The target was a DUF2171 domain-containing protein from Planctomycetales.

Target sequence: MSEPATNAHSIQGLVGDEVVIDMGTPFVAIGTLIDVRDDYLVLEAADLHDLRDTATTREKYVLDSHNHGVRPNRRQVWISRDQTVAVSRLADVVRD

Starting nanobody (VHH), numbered sequentially rather than by an antibody scheme: EVQLVESGGGLVQAGGSLRLSCVASGITIENDKLAWYRQPPGNERDWVATINPGRPFYADSVKGRFTVSRDNAKNTLYLQMNSLEPEDTATYYCWDSDLDIWGQGTLVTVSS

Predicted complex (target, then binder):
């Protein structure tokens, strides 16, 4: 018999952290996760970044944000969960 | 030995208030990300509130009614619960996210 331990290891455990949201589009968002809804992830002090608008790569953008912090372009943004590929903590980005 | 111990649960009528405490020992919680979760009877553990060094965060269902805070001198996390509803009936657990440790829980029963 095995049971899930808790929801703390779900996406709700990331509330209060700066997160990277990789989307299935050319967008990537980095900001503070403040709420998790059925259909949306809510970020505060977020940068919603369109990779088509820059010469940088997704990985370089994420690494730069890890190293230098987020420069927000949205006070708050609601990210559709069905457009989300992955959510990770900005602090957990691996360098080298 | 590192330990979190919840207390303050009990039976309360709808509209009432309770304050839960989570006392930490063997660690200092001052700069940790801490949270309250609750497990209603027969259901999974649900997130209630988080506090990091910067500010608190709340689940939509408890906003305006619950307040999370900490007292660093007492190494204690609090949950002030006001305007309680029967749907708030659950075992409440504190969680230290940085250490991934849980308390044993304290039962809150809200009667109509």
């Amino acid at each position: 018999m095995s049971e899930p331990a808790t929801n703390a290891h779900s996406i709700q455990g990331l509330v209060g952290d700066e997160v990277v949201i990789d989307m299935g589009t050319p967008f990537v968002a980095i900001g503070t996760l403040i709420d998790v809804r059925d259909d949306y992830l809510v970020l505060e002090a977020a940068d919603l970044h369109d990779l088509r608008d820059t010469a940088t790569t997704r990985e370089k953008y994420v690494l730069d944000s890890h190293n230098h912090g987020v420069r927000p372009n949205r006070r708050q943004v609601w990210i559709s969960r069905d457009q989300t590929v992955a959510v990770s903590r900005l602090a957990d980005v691996v360098r080298d | 030995e590192v330990q979190l111990v919840e207390s303050g649960g009990g039976l309360v009528q709808a509209g009432g208030s309770l304050r839960l405490s989570c006392v930490a020992s063997g660690i200092t919680i001052e700069n940790d990300k801490l949270a309250w979760y609750r497990q209603p009877p027969g259901n999974e553990r649900d997130w209630v509130a988080t506090i990091n060094p910067g500010r608190p965060f709340y689940a939509d269902s408890v906003k305006g009614r619950f307040t999370v805070s900490r007292d660093n001198a007492k190494n204690t996390l609090y949950l002030q619960m006001n305007s309680l509803e029967p749907e708030d009936t659950a075992t409440y657990y504190c969680w230290d996210s940085d250490l991934d440790i849980w308390g044993q829980g304290t039962l809150v029963t809200v009667s109509s």

Every structure here was modeled, and every verdict on binding is a prediction drawn from a score of the modeled interface, with nothing measured.

Asn52→Lys, in the binder's CDR2, was superior to the starting design by the score. The asparagine had hydrogen-bonded to the backbone of target Gly16. Lysine kept that bond, packed against Gly16 and added a salt bridge to target Asp17, so its longer reach and positive charge probably account for the gain. This variant became the parent sequence.

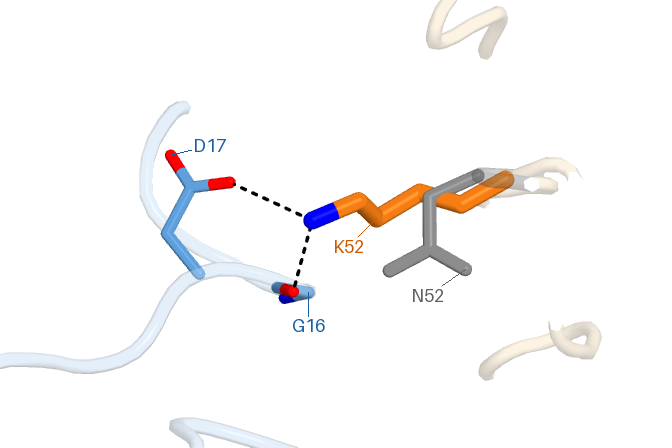
Asn52→Lys beside target Gly16 and Asp17, with the old side chain in gray, the new one in orange and target residues in blue. Dashes in these pictures mark polar contacts in a single prediction; the text follows the consensus of the predictions, so the two can differ.

Lys33→Tyr, in CDR1, brought a large predicted loss. The lysine had hydrogen-bonded to the backbone of target Gly13 and Val15 and formed a salt bridge with Asp17; with tyrosine, the binder could not be placed reliably. A lysine's ammonium group can serve backbone carbonyls and a carboxylate at once, which a bulky, neutral ring is unlikely to manage.

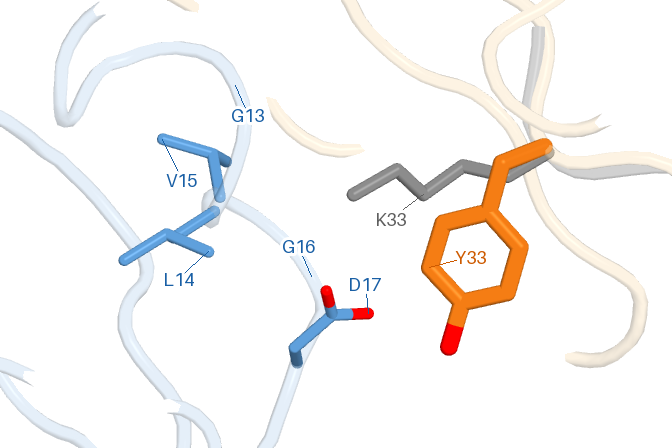
Lys33→Tyr laid onto the parent's pose, with target Gly13 through Asp17.

Lys33→Ile/Arg55→Lys was computed to be strongly unfavorable, and the model settled on no trustworthy binding arrangement. An isoleucine side chain can make none of the polar bonds of Lys33, whereas the CDR2 mutation preserved the charge that Arg55 had used to pair with target Glu44. Chemistry makes position 33 the likelier cause, although neither mutation was tested alone.

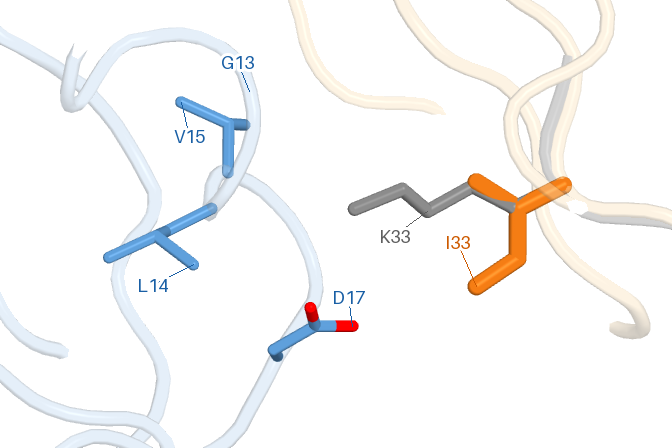
Lys33→Ile superimposed on the parent's pose, near target Gly13, Val15 and Asp17.

Arg55→Ala was inferior by the score. Trimming the side chain to a methyl group removed the salt bridge to target Glu44 and left the position without a lasting contact. Binder Trp102 picked up packing against target Thr6, but this apparently did not make up for the missing charge pair.

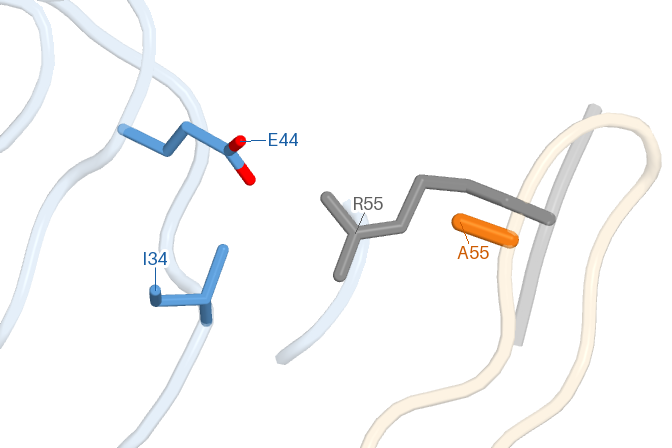
Arg55→Ala with target Ile34 and Glu44.

A large predicted loss followed Lys33→Tyr/Phe57→Leu. In the parent sequence, Phe57 of CDR2 lay against target Val15, Gly16, Thr32 and Ile34, a mostly nonpolar patch suited to a broad ring. The variant gave no dependable complex. Because Lys33→Tyr had done the same on its own, the result says little about whether leucine can replace Phe57.

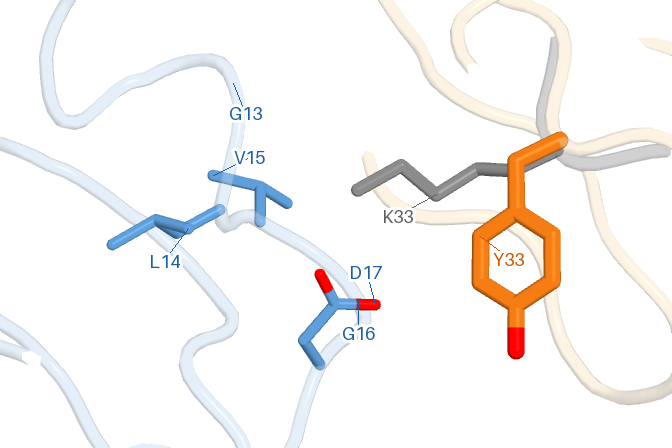
Lys33→Tyr from the double variant, laid onto the parent's pose beside target Gly13 through Asp17.

Thr50→Asn, in CDR2, was far inferior by the score. Threonine had only grazed target Val15, yet the variant had no convincing placement on the target. So light a contact does not explain the size of the effect. Perhaps a polar amide fits poorly beside the valine, or the branched threonine helps support neighboring binder residues.

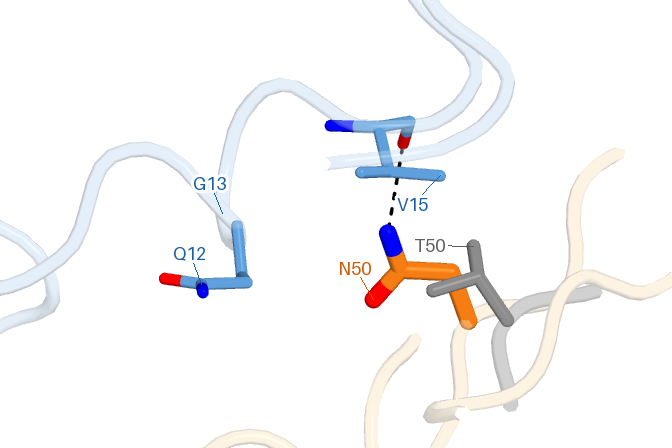
Thr50→Asn overlaid on the parent's pose, with target Gln12, Gly13 and Val15.

The CDR2 pair Arg55→Asp/Tyr58→Thr was computed to be unfavorable. The salt bridge to target Glu44 disappeared, as did the tyrosine's faint contact with target Ile34 and Asp35, and neither new residue engaged the target consistently. Putting an acid near Glu44 is a plausible cost, though the share due to position 58 cannot be separated.

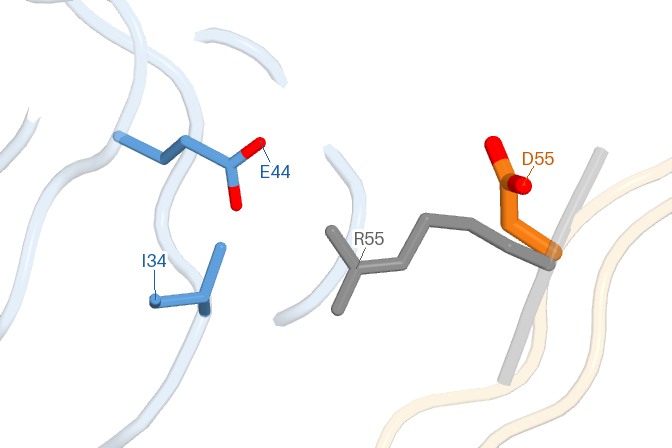
Arg55→Asp near target Ile34 and Glu44.

Asp100→Ser, in CDR3, gave a predicted loss. Aspartate had hydrogen-bonded to target His9 and packed against it, while the shorter serine held no regular contact. Packing was also lost between binder Asp60 and target Arg37, and between binder Trp95 and target Gly13, which suggests a small shift in how the whole binder sat.

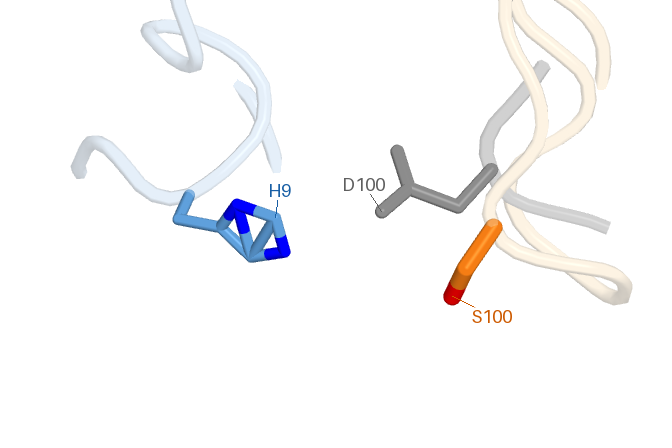
Asp100→Ser beside target His9.

Arg55→Tyr proved inferior to the parent sequence by the score. Tyrosine still reached target Glu44, but offered a neutral hydrogen bond in place of the salt bridge. Taken with the alanine result, this suggests that reaching the glutamate is not enough and that the positive charge itself matters.

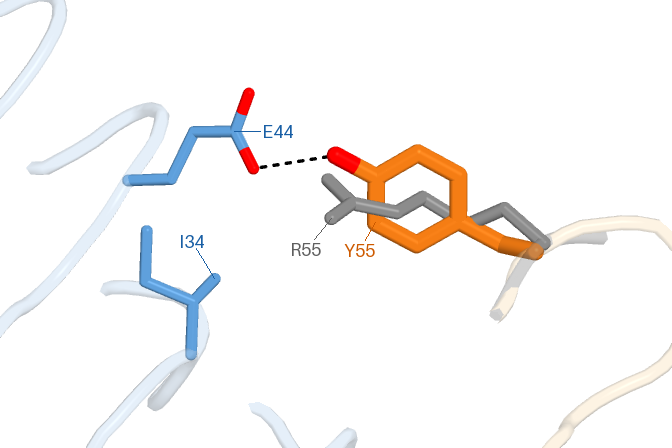
Arg55→Tyr with target Ile34 and Glu44.

Asp100→Ile was computed to be unfavorable. Like serine, isoleucine gave up the contacts with target His9, and the same packing by binder Asp60 and Trp95 went with them. When a small polar residue and a larger hydrophobic one share a pattern, the simplest inference is that the cost comes from removing the original group, here the carboxylate.

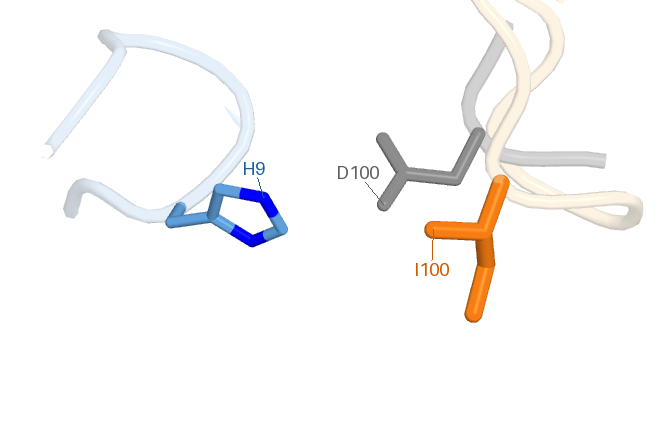
Asp100→Ile beside target His9.

Asp98→Asn, in CDR3, produced a predicted gain. Neither residue kept in contact with the target, so the contacts offer no explanation. The mutation removes a negative charge with little change in shape, which might ease long-range repulsion from a target that is acidic overall. Asn98 joined Lys52 in the parent sequence.

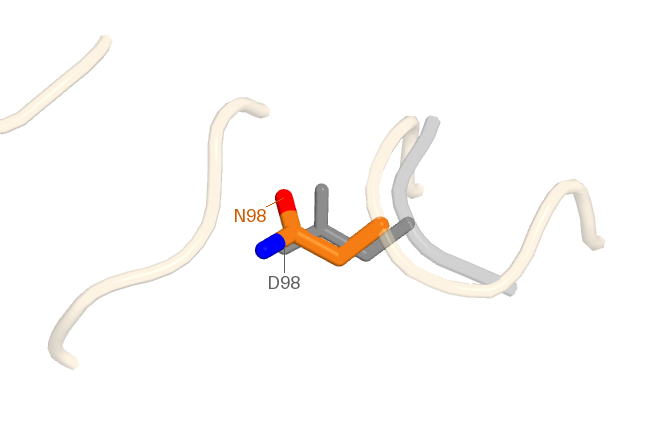
Asp98→Asn, with no target residue close enough to draw.

Leu99→Val left the score essentially unchanged. This CDR3 position had no persistent partner on the target before or after, consistent with a modest change in hydrophobic size mattering little. The parent sequence kept leucine.

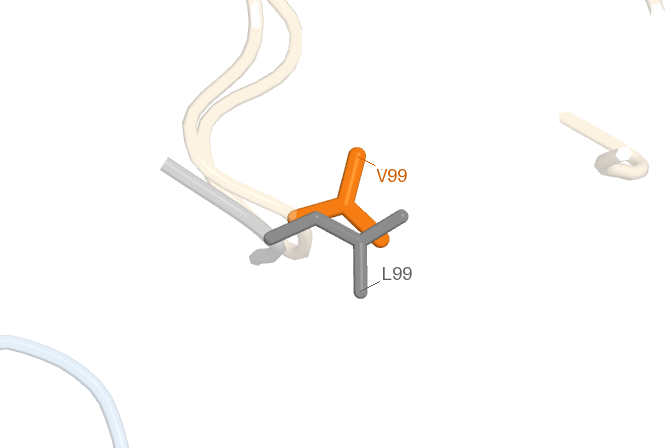
Leu99→Val, with no target residue in drawing range.

Lys52→Thr/Phe57→Lys was far inferior by the score, and the binder's position on the target became uncertain. Threonine lacks the length and charge with which Lys52 had engaged target Gly16 and Asp17. Lysine at 57 meanwhile put a charge where a ring had covered the patch around target Val15 and Ile34. Either mutation, or both, could have been responsible.

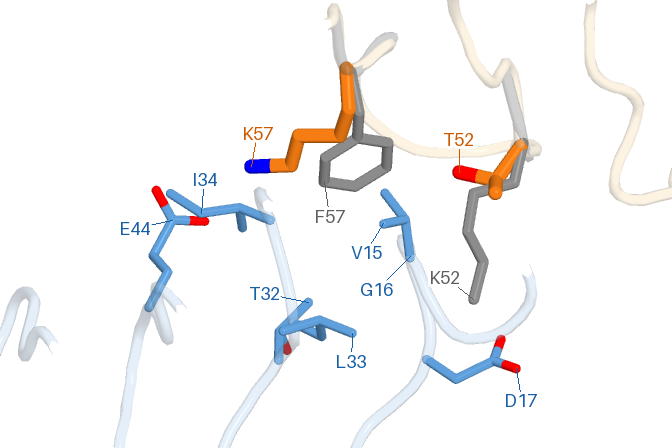
Lys52→Thr/Phe57→Lys laid onto the parent's pose, with target residues including Val15, Gly16, Asp17 and Ile34.

Pro56→Thr/Tyr58→Pro was computed to be favorable. Tyr58 had merely brushed target Asp35, and neither Pro56 nor the new residues made a sustained contact, so direct interactions do not account for the result. The mutations move a proline from one side of binder Phe57 to the other. Since proline restricts the backbone, this may have adjusted how CDR2 presented Phe57 and Arg55. Neither mutation can be credited alone, and both entered the parent sequence.

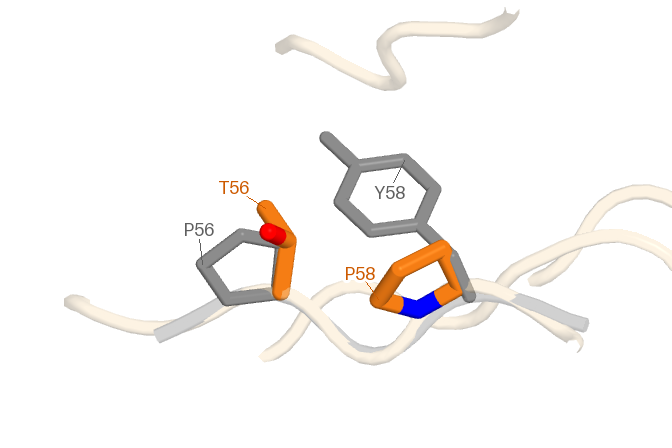
Pro56→Thr/Tyr58→Pro, with no target residue near enough to show.

Glu30→Ala/Ile101→Lys was computed to be neutral and was not retained. These positions, in CDR1 and CDR3 respectively, lacked stable target contacts in both parent and variant. Both mutations made the binder more positive, which cautions against reading the earlier Asp98→Asn gain as a general effect of net charge.

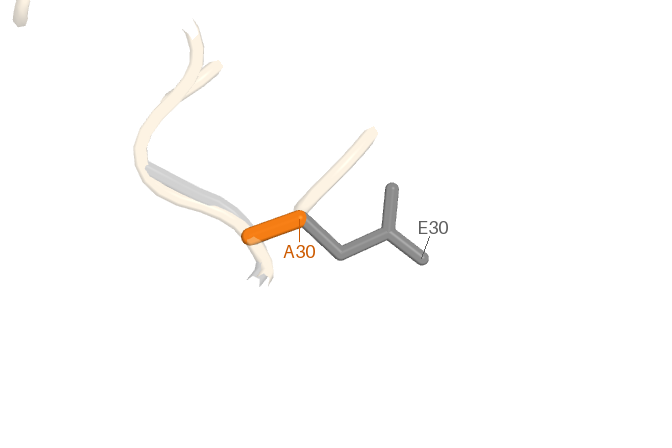
Glu30→Ala from the variant with Ile101→Lys, with no target residue close enough to draw.

Glu30→Ala/Leu99→Val brought neither a predicted gain nor a loss. Both side chains were shortened at sites with no regular hold on the target, and each mutation had already appeared in a neutral variant. The parent sequence stayed as it was.

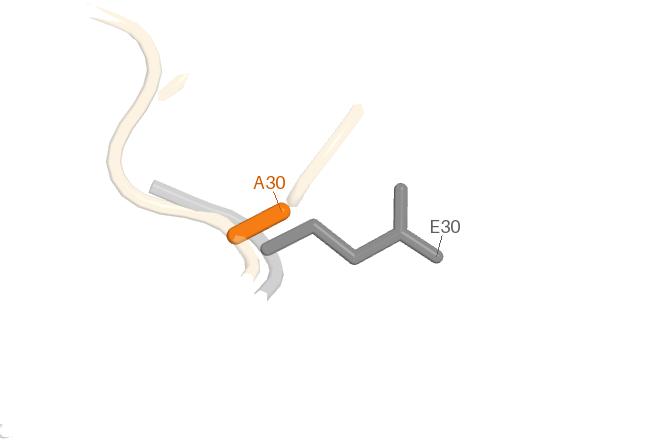
Glu30→Ala from the variant with Leu99→Val, with no target residue in range.

Gly54→Ser, in CDR2, was about level with the parent sequence by the score and was not carried forward. Neither residue made a lasting target contact. Loop glycines sometimes adopt backbone angles that other residues tolerate poorly, but this loop seemed to accept a small side chain.

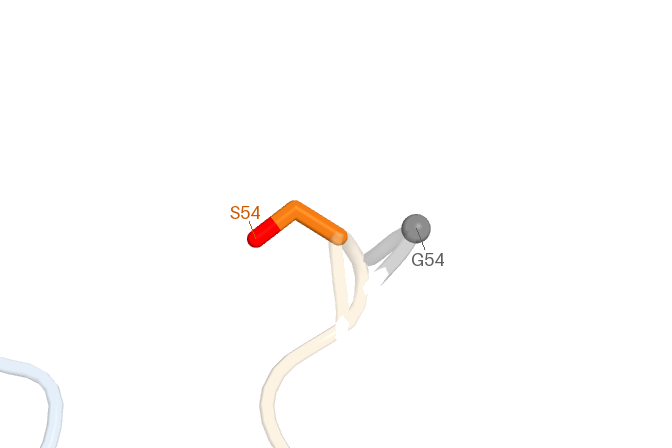
Gly54→Ser, with no target residue near enough to show.

Combining Gly54→Ser/Leu99→Val made no appreciable difference to the prediction. Neither position gained a partner on the target, and two individually neutral mutations showed no sign of cooperating. Neither was kept.

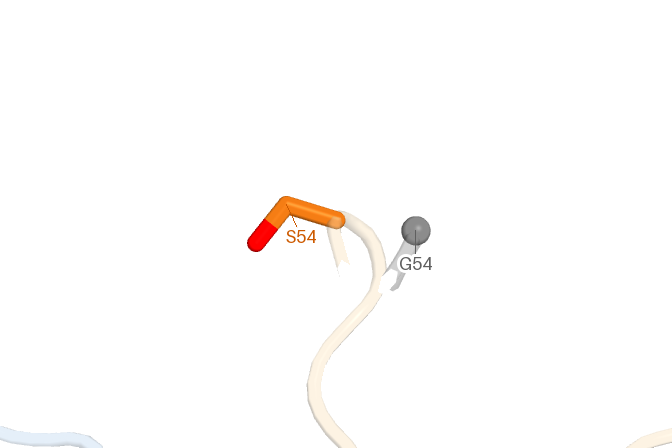
Gly54→Ser from the double variant, with no target residue in drawing range.

Arg55→Asn/Phe57→Asp was computed to be strongly unfavorable, and no credible bound arrangement emerged. Asparagine removed the charge that had paired with target Glu44, while aspartate replaced the ring lying on target Val15, Gly16 and Ile34 with a small acid that is costly to bury. Single mutations at position 55 had caused milder losses, which points toward position 57 without isolating it.

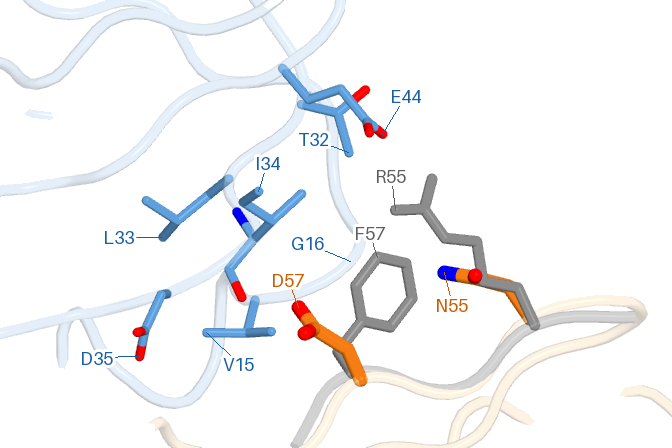
Arg55→Asn/Phe57→Asp overlaid on the parent's pose, with target residues including Val15, Gly16, Ile34 and Glu44.

The best design overall carried Asn52→Lys/Pro56→Thr/Tyr58→Pro/Asp98→Asn. It was far superior to the starting design by the score, and its interface was predicted with moderate confidence.

Final sequence: EVQLVESGGGLVQAGGSLRLSCVASGITIENDKLAWYRQPPGNERDWVATIKPGRTFPADSVKGRFTVSRDNAKNTLYLQMNSLEPEDTATYYCWDSNLDIWGQGTLVTVSS

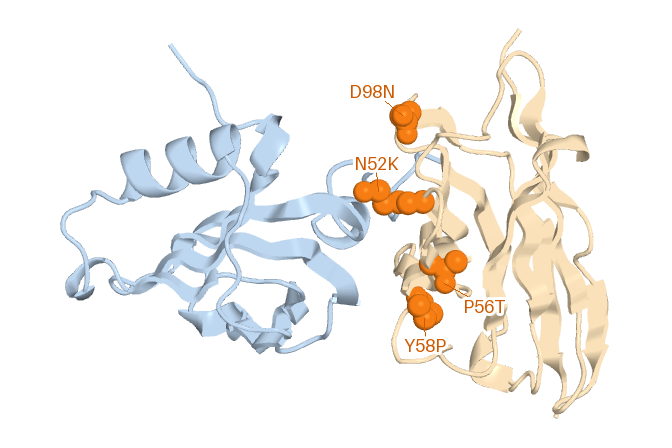
The whole final complex, with the target in pale blue, the binder in pale orange and side chains that differ from the start as orange spheres.

Against this target, the predictions favor a binder that brings positive side chains to specific acidic and backbone sites. Lys33 appears central, bonding to the backbone of target Gly13 and Val15 and pairing with Asp17. Arg55 pairs with target Glu44 and was preferred to both alanine and tyrosine. At binder position 52, lysine was preferred to asparagine, although the final model retained only its contacts with target Gly16 and no longer showed the Asp17 salt bridge.

Beside these charges, the predictions favor keeping Phe57 over target Val15, Gly16 and Ile34, with the caveat that it was never mutated alone. They also favor Thr50 and Asp100, even though the latter's bond to target His9 was absent from the final model. The rest of that interface came from binder residues that were never varied: Arg45 against target Thr6, Asp46 and Trp47 around Gln12, Asp60 paired with Arg37, and Trp95 and Trp102 against Ala8.

The changes to avoid, on this computed evidence, are removing the positive charge at binder position 33 or 55, placing asparagine at 50, giving up the carboxylate at 100 and, probably, putting a charge at 57. The mutations tried at positions 30, 54, 99 and 101 made little difference. Asn98 and the Thr56/Pro58 pair were favored without steady contacts of their own, so residues next to the main contact positions are also worth exploring.